Shaping a minibinder for ribosomal protein uL23

How does a small helical protein cover a greasy patch when there are acidic side chains right beside it? Hydrocarbon gains from being buried, while a carboxylate gives up its water reluctantly unless it is offered a polar partner. That is the problem at our site on the large ribosomal subunit protein uL23, from the Asgard group of archaea.

Here is the target sequence: MRDPNLIVLGPVVTEASLDAVDNENKLTFFVARDANKNTIKWAVETLYDVVVEKVNTLILPDGRKKAFVRLAPEYSAADVATQLGIF

And here is the starting minibinder: SEFERRVEEVLRKVEELMKRLGVEDEEFIRLIAKLVRYYLKYASKVKDEKELREQLEKQANFLRNFIKQESPENADEIVDKIMEYIREVLSQ

Co-folded model of the target and the binder:
């Protein structure tokens, strides 16, 4: 079992990602290039003690992988981010 | 509301501070202001004093590291003033 800190590499902080926190209950991360959606879901749930509803990913032109992680409705992405120091 | 008015005032102070201290990337300045609005919105909901203090410390650490990438020589001063503005609003 991989270390979840090697899967979730850091937050993506942009105007769009901050808007998504409140508007879509969504956190955005840089993730390991080889991590699939199930691995990313597990890593985020393990790191932050939350339930993830959906993960989308894309590969940036520079080769980095972003993950858009929507939390289950009983969790607030905003509260999670601020309380756990994600950003 | 009065809180929202004070938040907008802090955001203007943050933008002016960053410009005065030589930050030229206006998109970056707006991003920091957006983060500060975010911090104020959610910090105002924290009722436990220990939890609030810990949250503010985490916010200051994140901002310092984030701003150092753009303005390494002035990041500490920028963050110290930002956190001063934040604590001032939250103490009222």
């Amino acid at each position: 079992m991989r270390d979840p800190n090697l899967i979730v590499l850091g937050p993506v902080v942009t105007e769009a990602s901050l808007d998504a926190v409140d508007n879509e209950n969504k956190l955005t991360f840089f993730v390991a290039r080889d991590a699939n959606k199930n691995t990313i879901k597990w890593a985020v749930e393990t790191l932050y003690d939350v339930v993830v509803e959906k993960v989308n990913t894309l590969i940036l032109p520079d080769g980095r992988k972003k993950a858009f992680v929507r939390l289950a409705p009983e969790y607030s992405a905003a509260d999670v981010a601020t309380q756990l120091g994600i950003f | 509301s009065e809180f929202e008015r004070r938040v907008e005032e802090v955001l203007r102070k943050v933008e002016e501070l960053m410009k005065r201290l030589g930050v030229e990337d206006e998109e970056f300045i707006r991003l920091i202001a957006k983060l500060v609005r975010y911090y104020l919105k959610y910090a105002s909901k924290v009722k436990d004093e220990k939890e609030l203090r810990e949250q503010l410390e985490k916010q200051a650490n994140f901002l310092r590291n984030f701003i150092k990438q753009e303005s390494p020589e002035n990041a500490d001063e920028i963050v110290d003033k930002i956190m001063e503005y934040i604590r001032e609003v939250l103490s009222q």

Every structure and outcome we discuss is computed, and none has been checked by experiment. Each variant is made from the best design so far, which I call the reference, and is compared with it. Mutations are always in the binder, whose second and third helices face the target.

Let's begin with Q55->L + K58->A, which honestly looks like a step backward in predicted binding. In the reference, binder K58 on the third helix hydrogen bonds to the backbone of target Q83 and rests against G85. Alanine does neither, and L55, like the glutamine before it, only grazes the target. Binder Y42 also loses its hydrogen bond to target D22. We can't divide the blame between the mutations, and neither is kept.

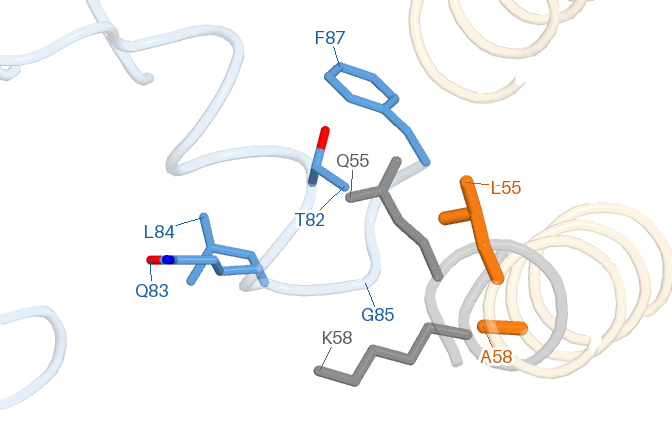
Q55->L + K58->A near target T82, Q83 and G85, with old side chains in gray, new ones in orange and target residues in blue. Dashes in these pictures mark polar contacts in a single prediction; the text goes by what most predictions agree on, which may be fewer bonds.

Carrying K58->R, the binder is predicted to be about as strong as the reference. Arginine preserves the hydrogen bond to the backbone of target Q83, though it gives up the packing on G85. One long, positive donor apparently stands in for another, and the lysine stays.

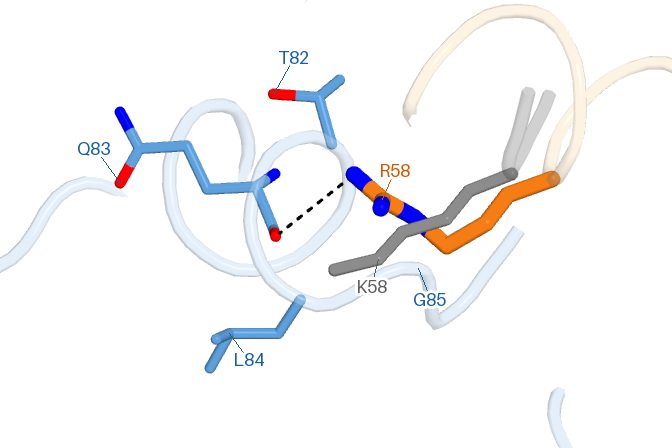
K58->R beside target T82, Q83, L84 and G85.

For Y42->W + E51->D, the computed binding outlook is likely negative. Binder Y42, on the second helix, hydrogen bonds to target D22 and lies against A78 and T82. Tryptophan settles on target T82 and Q83 instead, and D22 loses both that bond and its salt bridge with binder K41. The shorter D51 drops a marginal contact with target Q83. I suspect the loss around D22, though the pair doesn't isolate it.

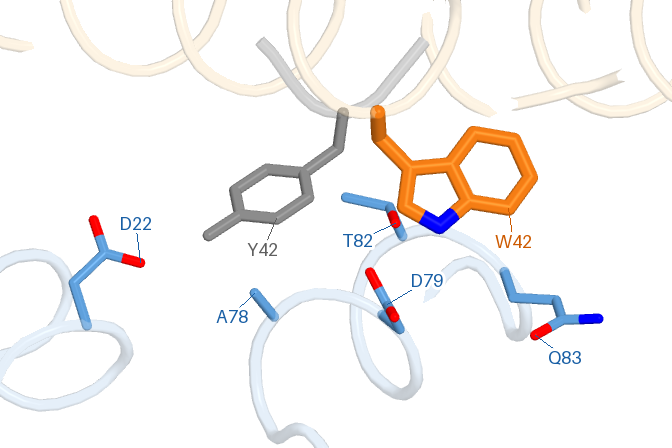
Y42->W among target D22, A78, T82 and Q83.

The K34->H mutant looks like a step backward in the model. Binder K34, on the second helix, lies along target E15 and L18 and forms a salt bridge with D19. Histidine keeps the packing but offers D19 only a hydrogen bond. A mostly neutral ring is presumably a poorer partner for this acidic stretch than a charged amine.

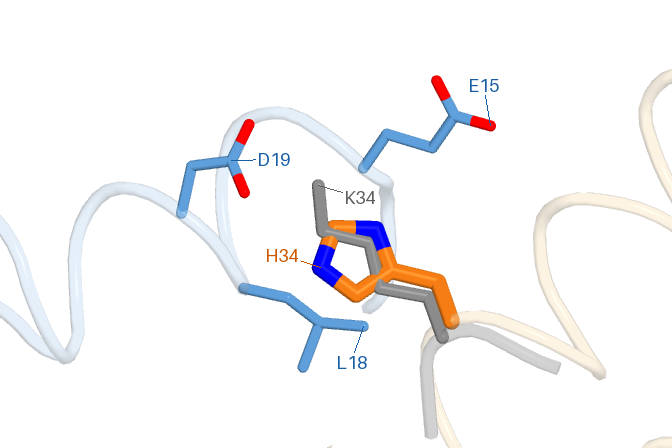
K34->H with target E15, L18 and D19.

With K58->Y, we expect a weaker binder than the reference. Tyrosine still touches target G85, but its hydrogen bond goes to the backbone of G85 rather than Q83. Farther off, binder Y42 again lets go of target D22, and binder L31 leaves target E15. The ring may be shifting how the whole binder sits.

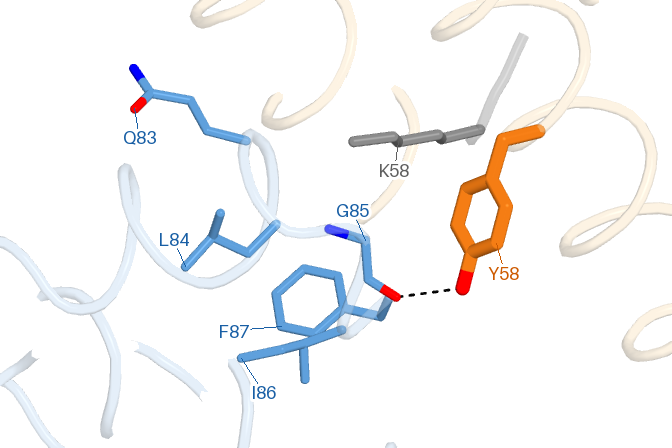
K58->Y alongside target Q83 through F87.

The predicted outlook for R30->E + Y39->L is strongly negative. In the reference, binder R30 just brushes target E15, and binder Y39 leans on target F87. The variant can't be placed on the target with any confidence, so we have no new contacts to read. Glutamate might repel E15, or leucine might fit poorly against F87, and we can't tell which matters.

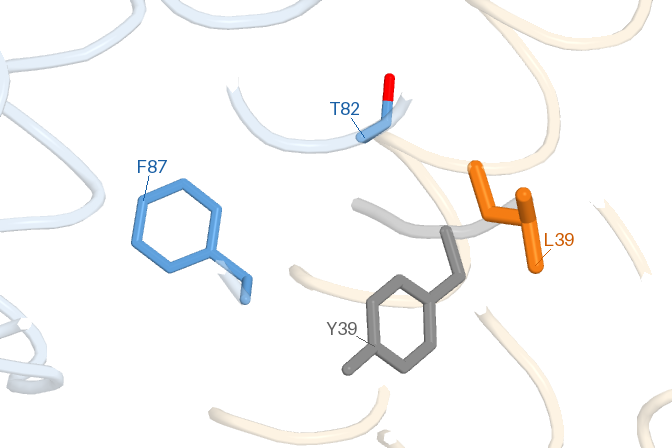
Y39->L with target T82 and F87.

Honestly, the Q55->H mutant looks like a loss in modelled affinity. Where glutamine only skims the surface, histidine packs against target Q83 and hydrogen bonds to its backbone. But binder K41 and Y42 both disengage from target D22. Target E15 gains a salt bridge with binder R30, yet also finds the like-charged binder E27 nearby. The local gain seems to be outweighed elsewhere.

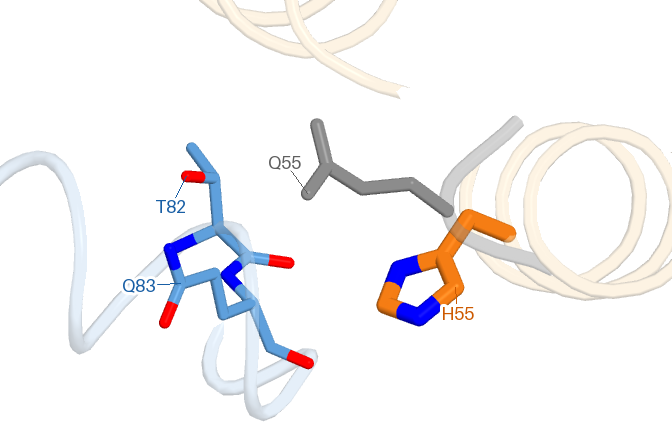
Q55->H next to target T82 and Q83.

Carrying K34->N, the binder is predicted to be far weaker than the reference. Asparagine manages a hydrogen bond to target E15, but loses the salt bridge to D19 and the packing on E15 and L18. Recall that histidine keeps that packing and suffers less. This suggests that lysine contributes both its charge and its long hydrocarbon stem.

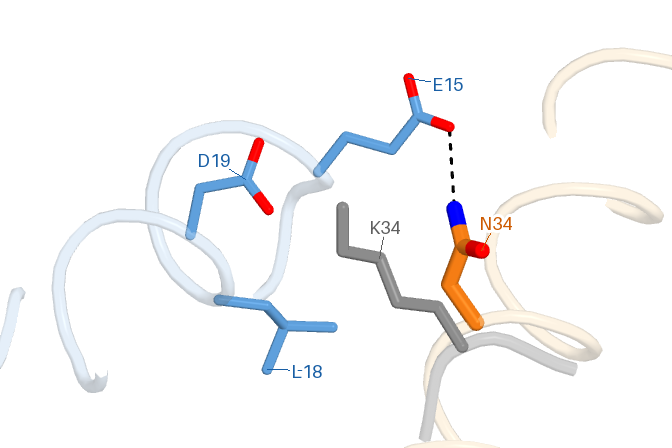
K34->N facing target E15, L18 and D19.

For Y38->K, the computed outlook is likely neutral. Binder Y38, on the second helix, spreads over target V21, A78, T82 and F87. Lysine lays its stem on target L18 and F87 and pairs its charge with D22, while several neighboring contacts rearrange. The salt bridge plausibly makes up for the lost ring. Our reference is still the starting design.

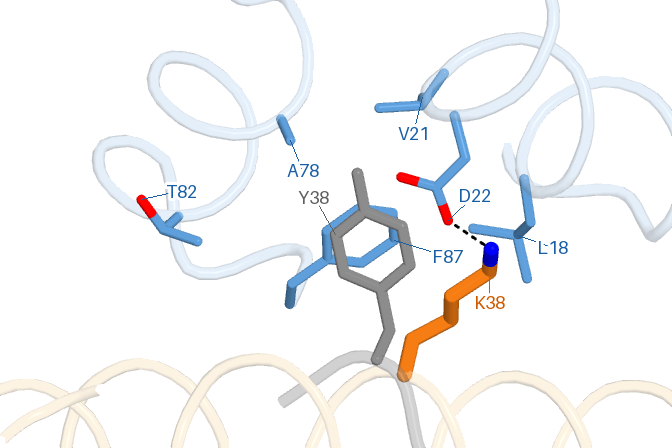
Y38->K amid target L18, V21, D22, A78, T82 and F87.

The L35->M + Y85->W mutant looks like an improvement in predicted binding. Binder L35 touches target V13, L18 and F87, whereas methionine touches only V13. Around it, however, binder Y39 gains target I86, binder Y42 reaches target F87, and binder Q59 hydrogen bonds to the F87 backbone, even as binder K58 loses its hold. Perhaps the flexible methionine lets its neighbors settle onto the end of the target chain. Binder position 85, on the fourth helix, makes no lasting target contact before or after, but we can't exclude an indirect effect. Both mutations enter the reference.

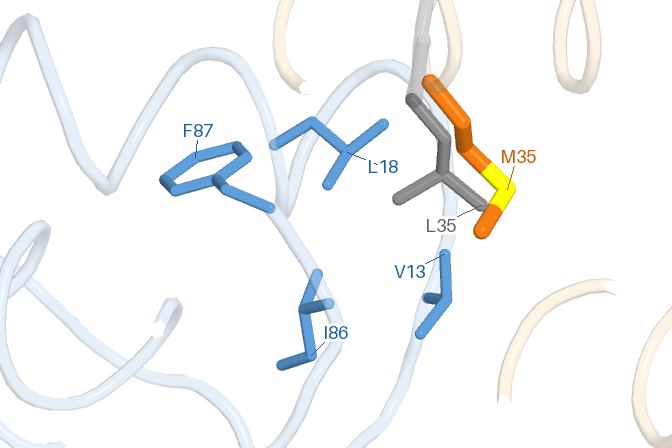
L35->M with target V13, L18, I86 and F87.

With L31->F + Y39->L, we expect much weaker binding than this new reference offers. Binder L31 normally nestles against target V13, T14 and E15, while binder Y39 covers target I86 and F87 and hydrogen bonds to the G85 backbone. No reliable arrangement emerges for the variant. Leucine at 39 has now appeared in two such cases, which is suspicious, but it never comes alone, and phenylalanine may simply crowd position 31.

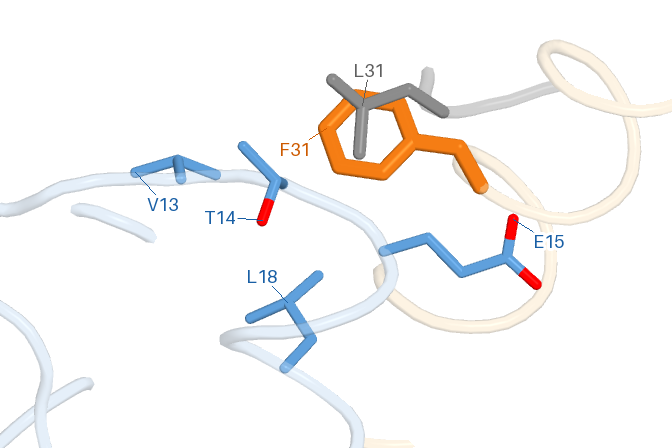
L31->F with target V13, T14, E15 and L18.

The modelled binding outlook for Y39->M is likely positive. Methionine retains only the contact with target F87, giving up I86 and the bond to G85. Elsewhere, binder K34 adds packing on target D19 and binder Q55 on target T82, while binder Y42 leaves T82 and binder Q59 loses its backbone bond. These trades don't clearly explain the gain, but position 39 evidently needs no aromatic ring. We carry M39 forward.

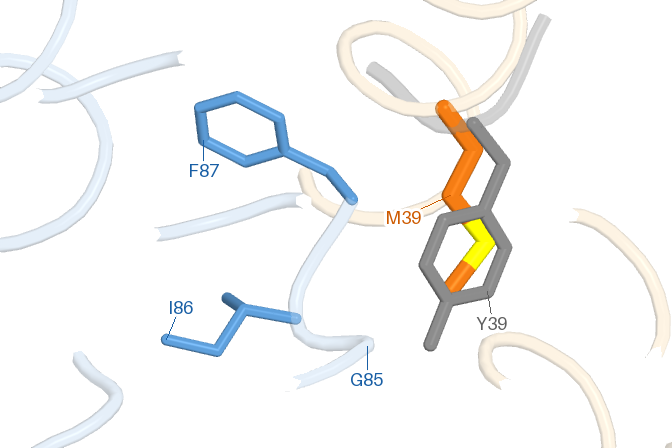
Y39->M beside target G85, I86 and F87.

Honestly, K58->A on its own looks like a wash in the prediction. By now binder K58 only skims target T82, Q83 and G85, and alanine does the same, so there seems little to lose. That doesn't clear alanine in the earlier pairing with Q55->L, where the lysine still has a hydrogen bond to give up. The reference keeps K58.

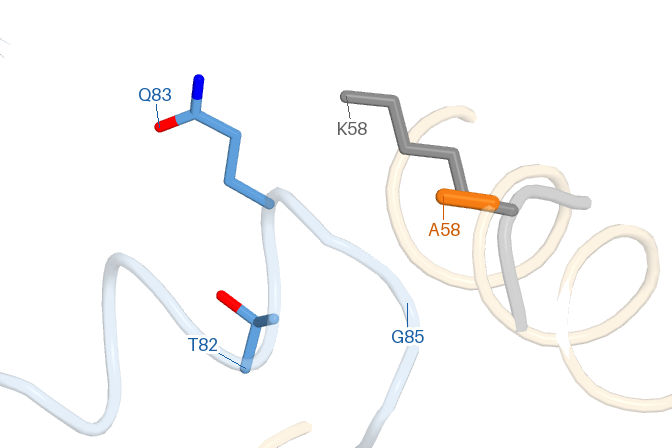
K58->A near target T82, Q83 and G85.

Carrying L31->R, the design is expected to bind far more weakly than the reference. Leucine's fit against target V13, T14 and E15 gives way to a complex too uncertain to interpret. You might think arginine would welcome a nearby glutamate, but the likelier reading is that this spot needs a compact, nonpolar side chain.

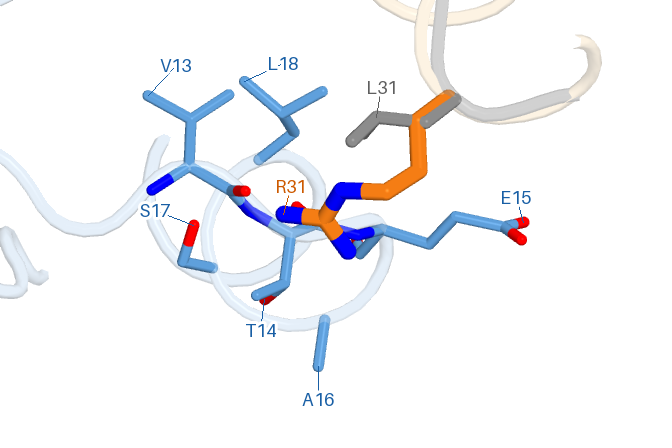
L31->R, laid onto the earlier design's pose, with target V13 through L18.

For Y42->K, the computed outlook is strongly negative. Tyrosine hydrogen bonds to target D22 and rests on A78 and F87. Lysine keeps F87 but turns its charge toward target D79. Binder Y38 then bonds to D22, abandoning its hydrogen bond to target D19 and its packing on L18. As with tryptophan, the link from position 42 to D22 is gone, and a new salt bridge apparently can't replace what the phenol provides.

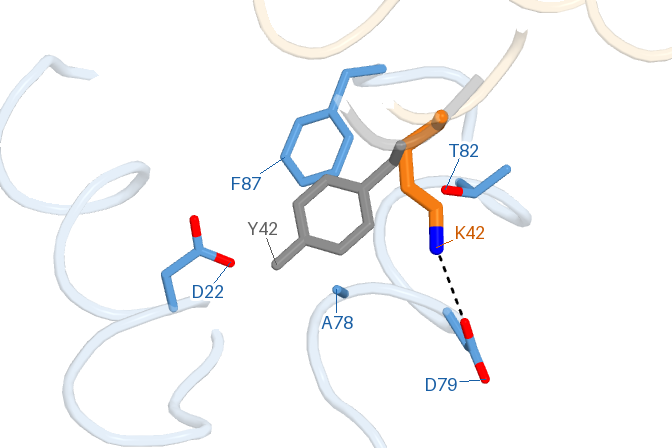
Y42->K among target D22, A78, D79 and F87.

The Q59->F mutant looks like a step forward in predicted affinity. On the third helix, binder Q59 contacts only target F87, whereas phenylalanine covers both I86 and F87. Binder M35 also picks up I86, and binder Y38 packs against target D19. Replacing a polar amide with a broad ring probably buries the target's hydrophobic tail more completely. F59 joins the reference.

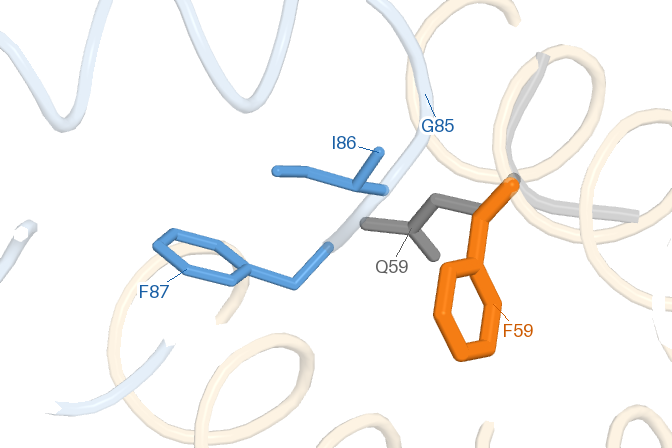
Q59->F beside target G85, I86 and F87.

With F59->V, the binder is predicted to be weaker than the reference. Valine holds on to target F87 but misses I86, and binder M35 loses I86 as well. Binder Q55 gains hydrogen bonds to the backbone of target T82 and F87 without rescuing the result. Being nonpolar seems insufficient here without the reach, so we keep phenylalanine.

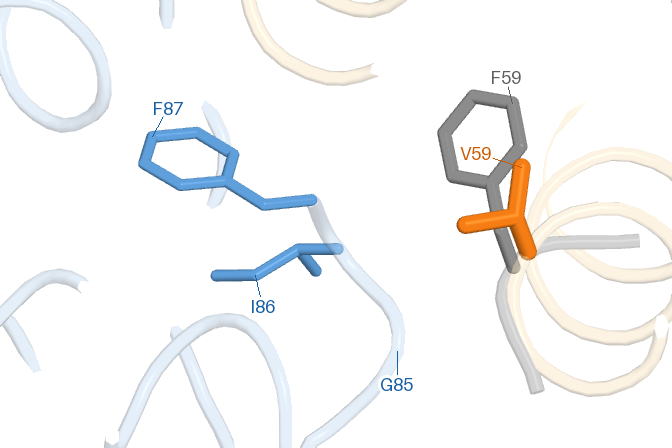
F59->V beside target G85, I86 and F87.

Our best design therefore carries L35->M + Y39->M + Q59->F + Y85->W. Its predicted binding is far better than that of the starting design, and its interface is modelled with confidence.

Here is its sequence: SEFERRVEEVLRKVEELMKRLGVEDEEFIRLIAKMVRYMLKYASKVKDEKELREQLEKFANFLRNFIKQESPENADEIVDKIMEWIREVLSQ

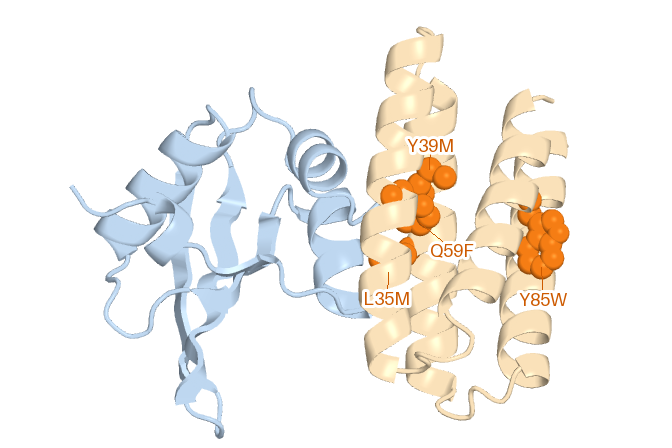
The whole final complex, with the target in pale blue, the binder in pale orange and the side chains that differ from the start as orange spheres.

So what does this target want? The predictions favor nonpolar side chains over its greasy surface: a compact binder L31 on target V13, binder M35 across target V13, L18 and I86, a flexible binder M39 on target F87, and a large ring at binder position 59 spanning I86 and F87. Binder F62 and F66 complete the cover of V13. Along the acidic edge, they favor a long, positive binder K34 for target E15 and D19, supported by binder R30 and Y38, with binder K41 and Y42 holding target D22.

They disfavor arginine at binder position 31, a shorter neutral residue at 34, tryptophan or lysine at 42, and shrinking the ring at 59 to valine, while leucine at 39 remains suspect. Binder position 58 is more forgiving, though not of tyrosine. And they argue for watching the whole interface, since each new contact that comes with the loss of the bond between binder Y42 and target D22 also comes with weaker predicted binding.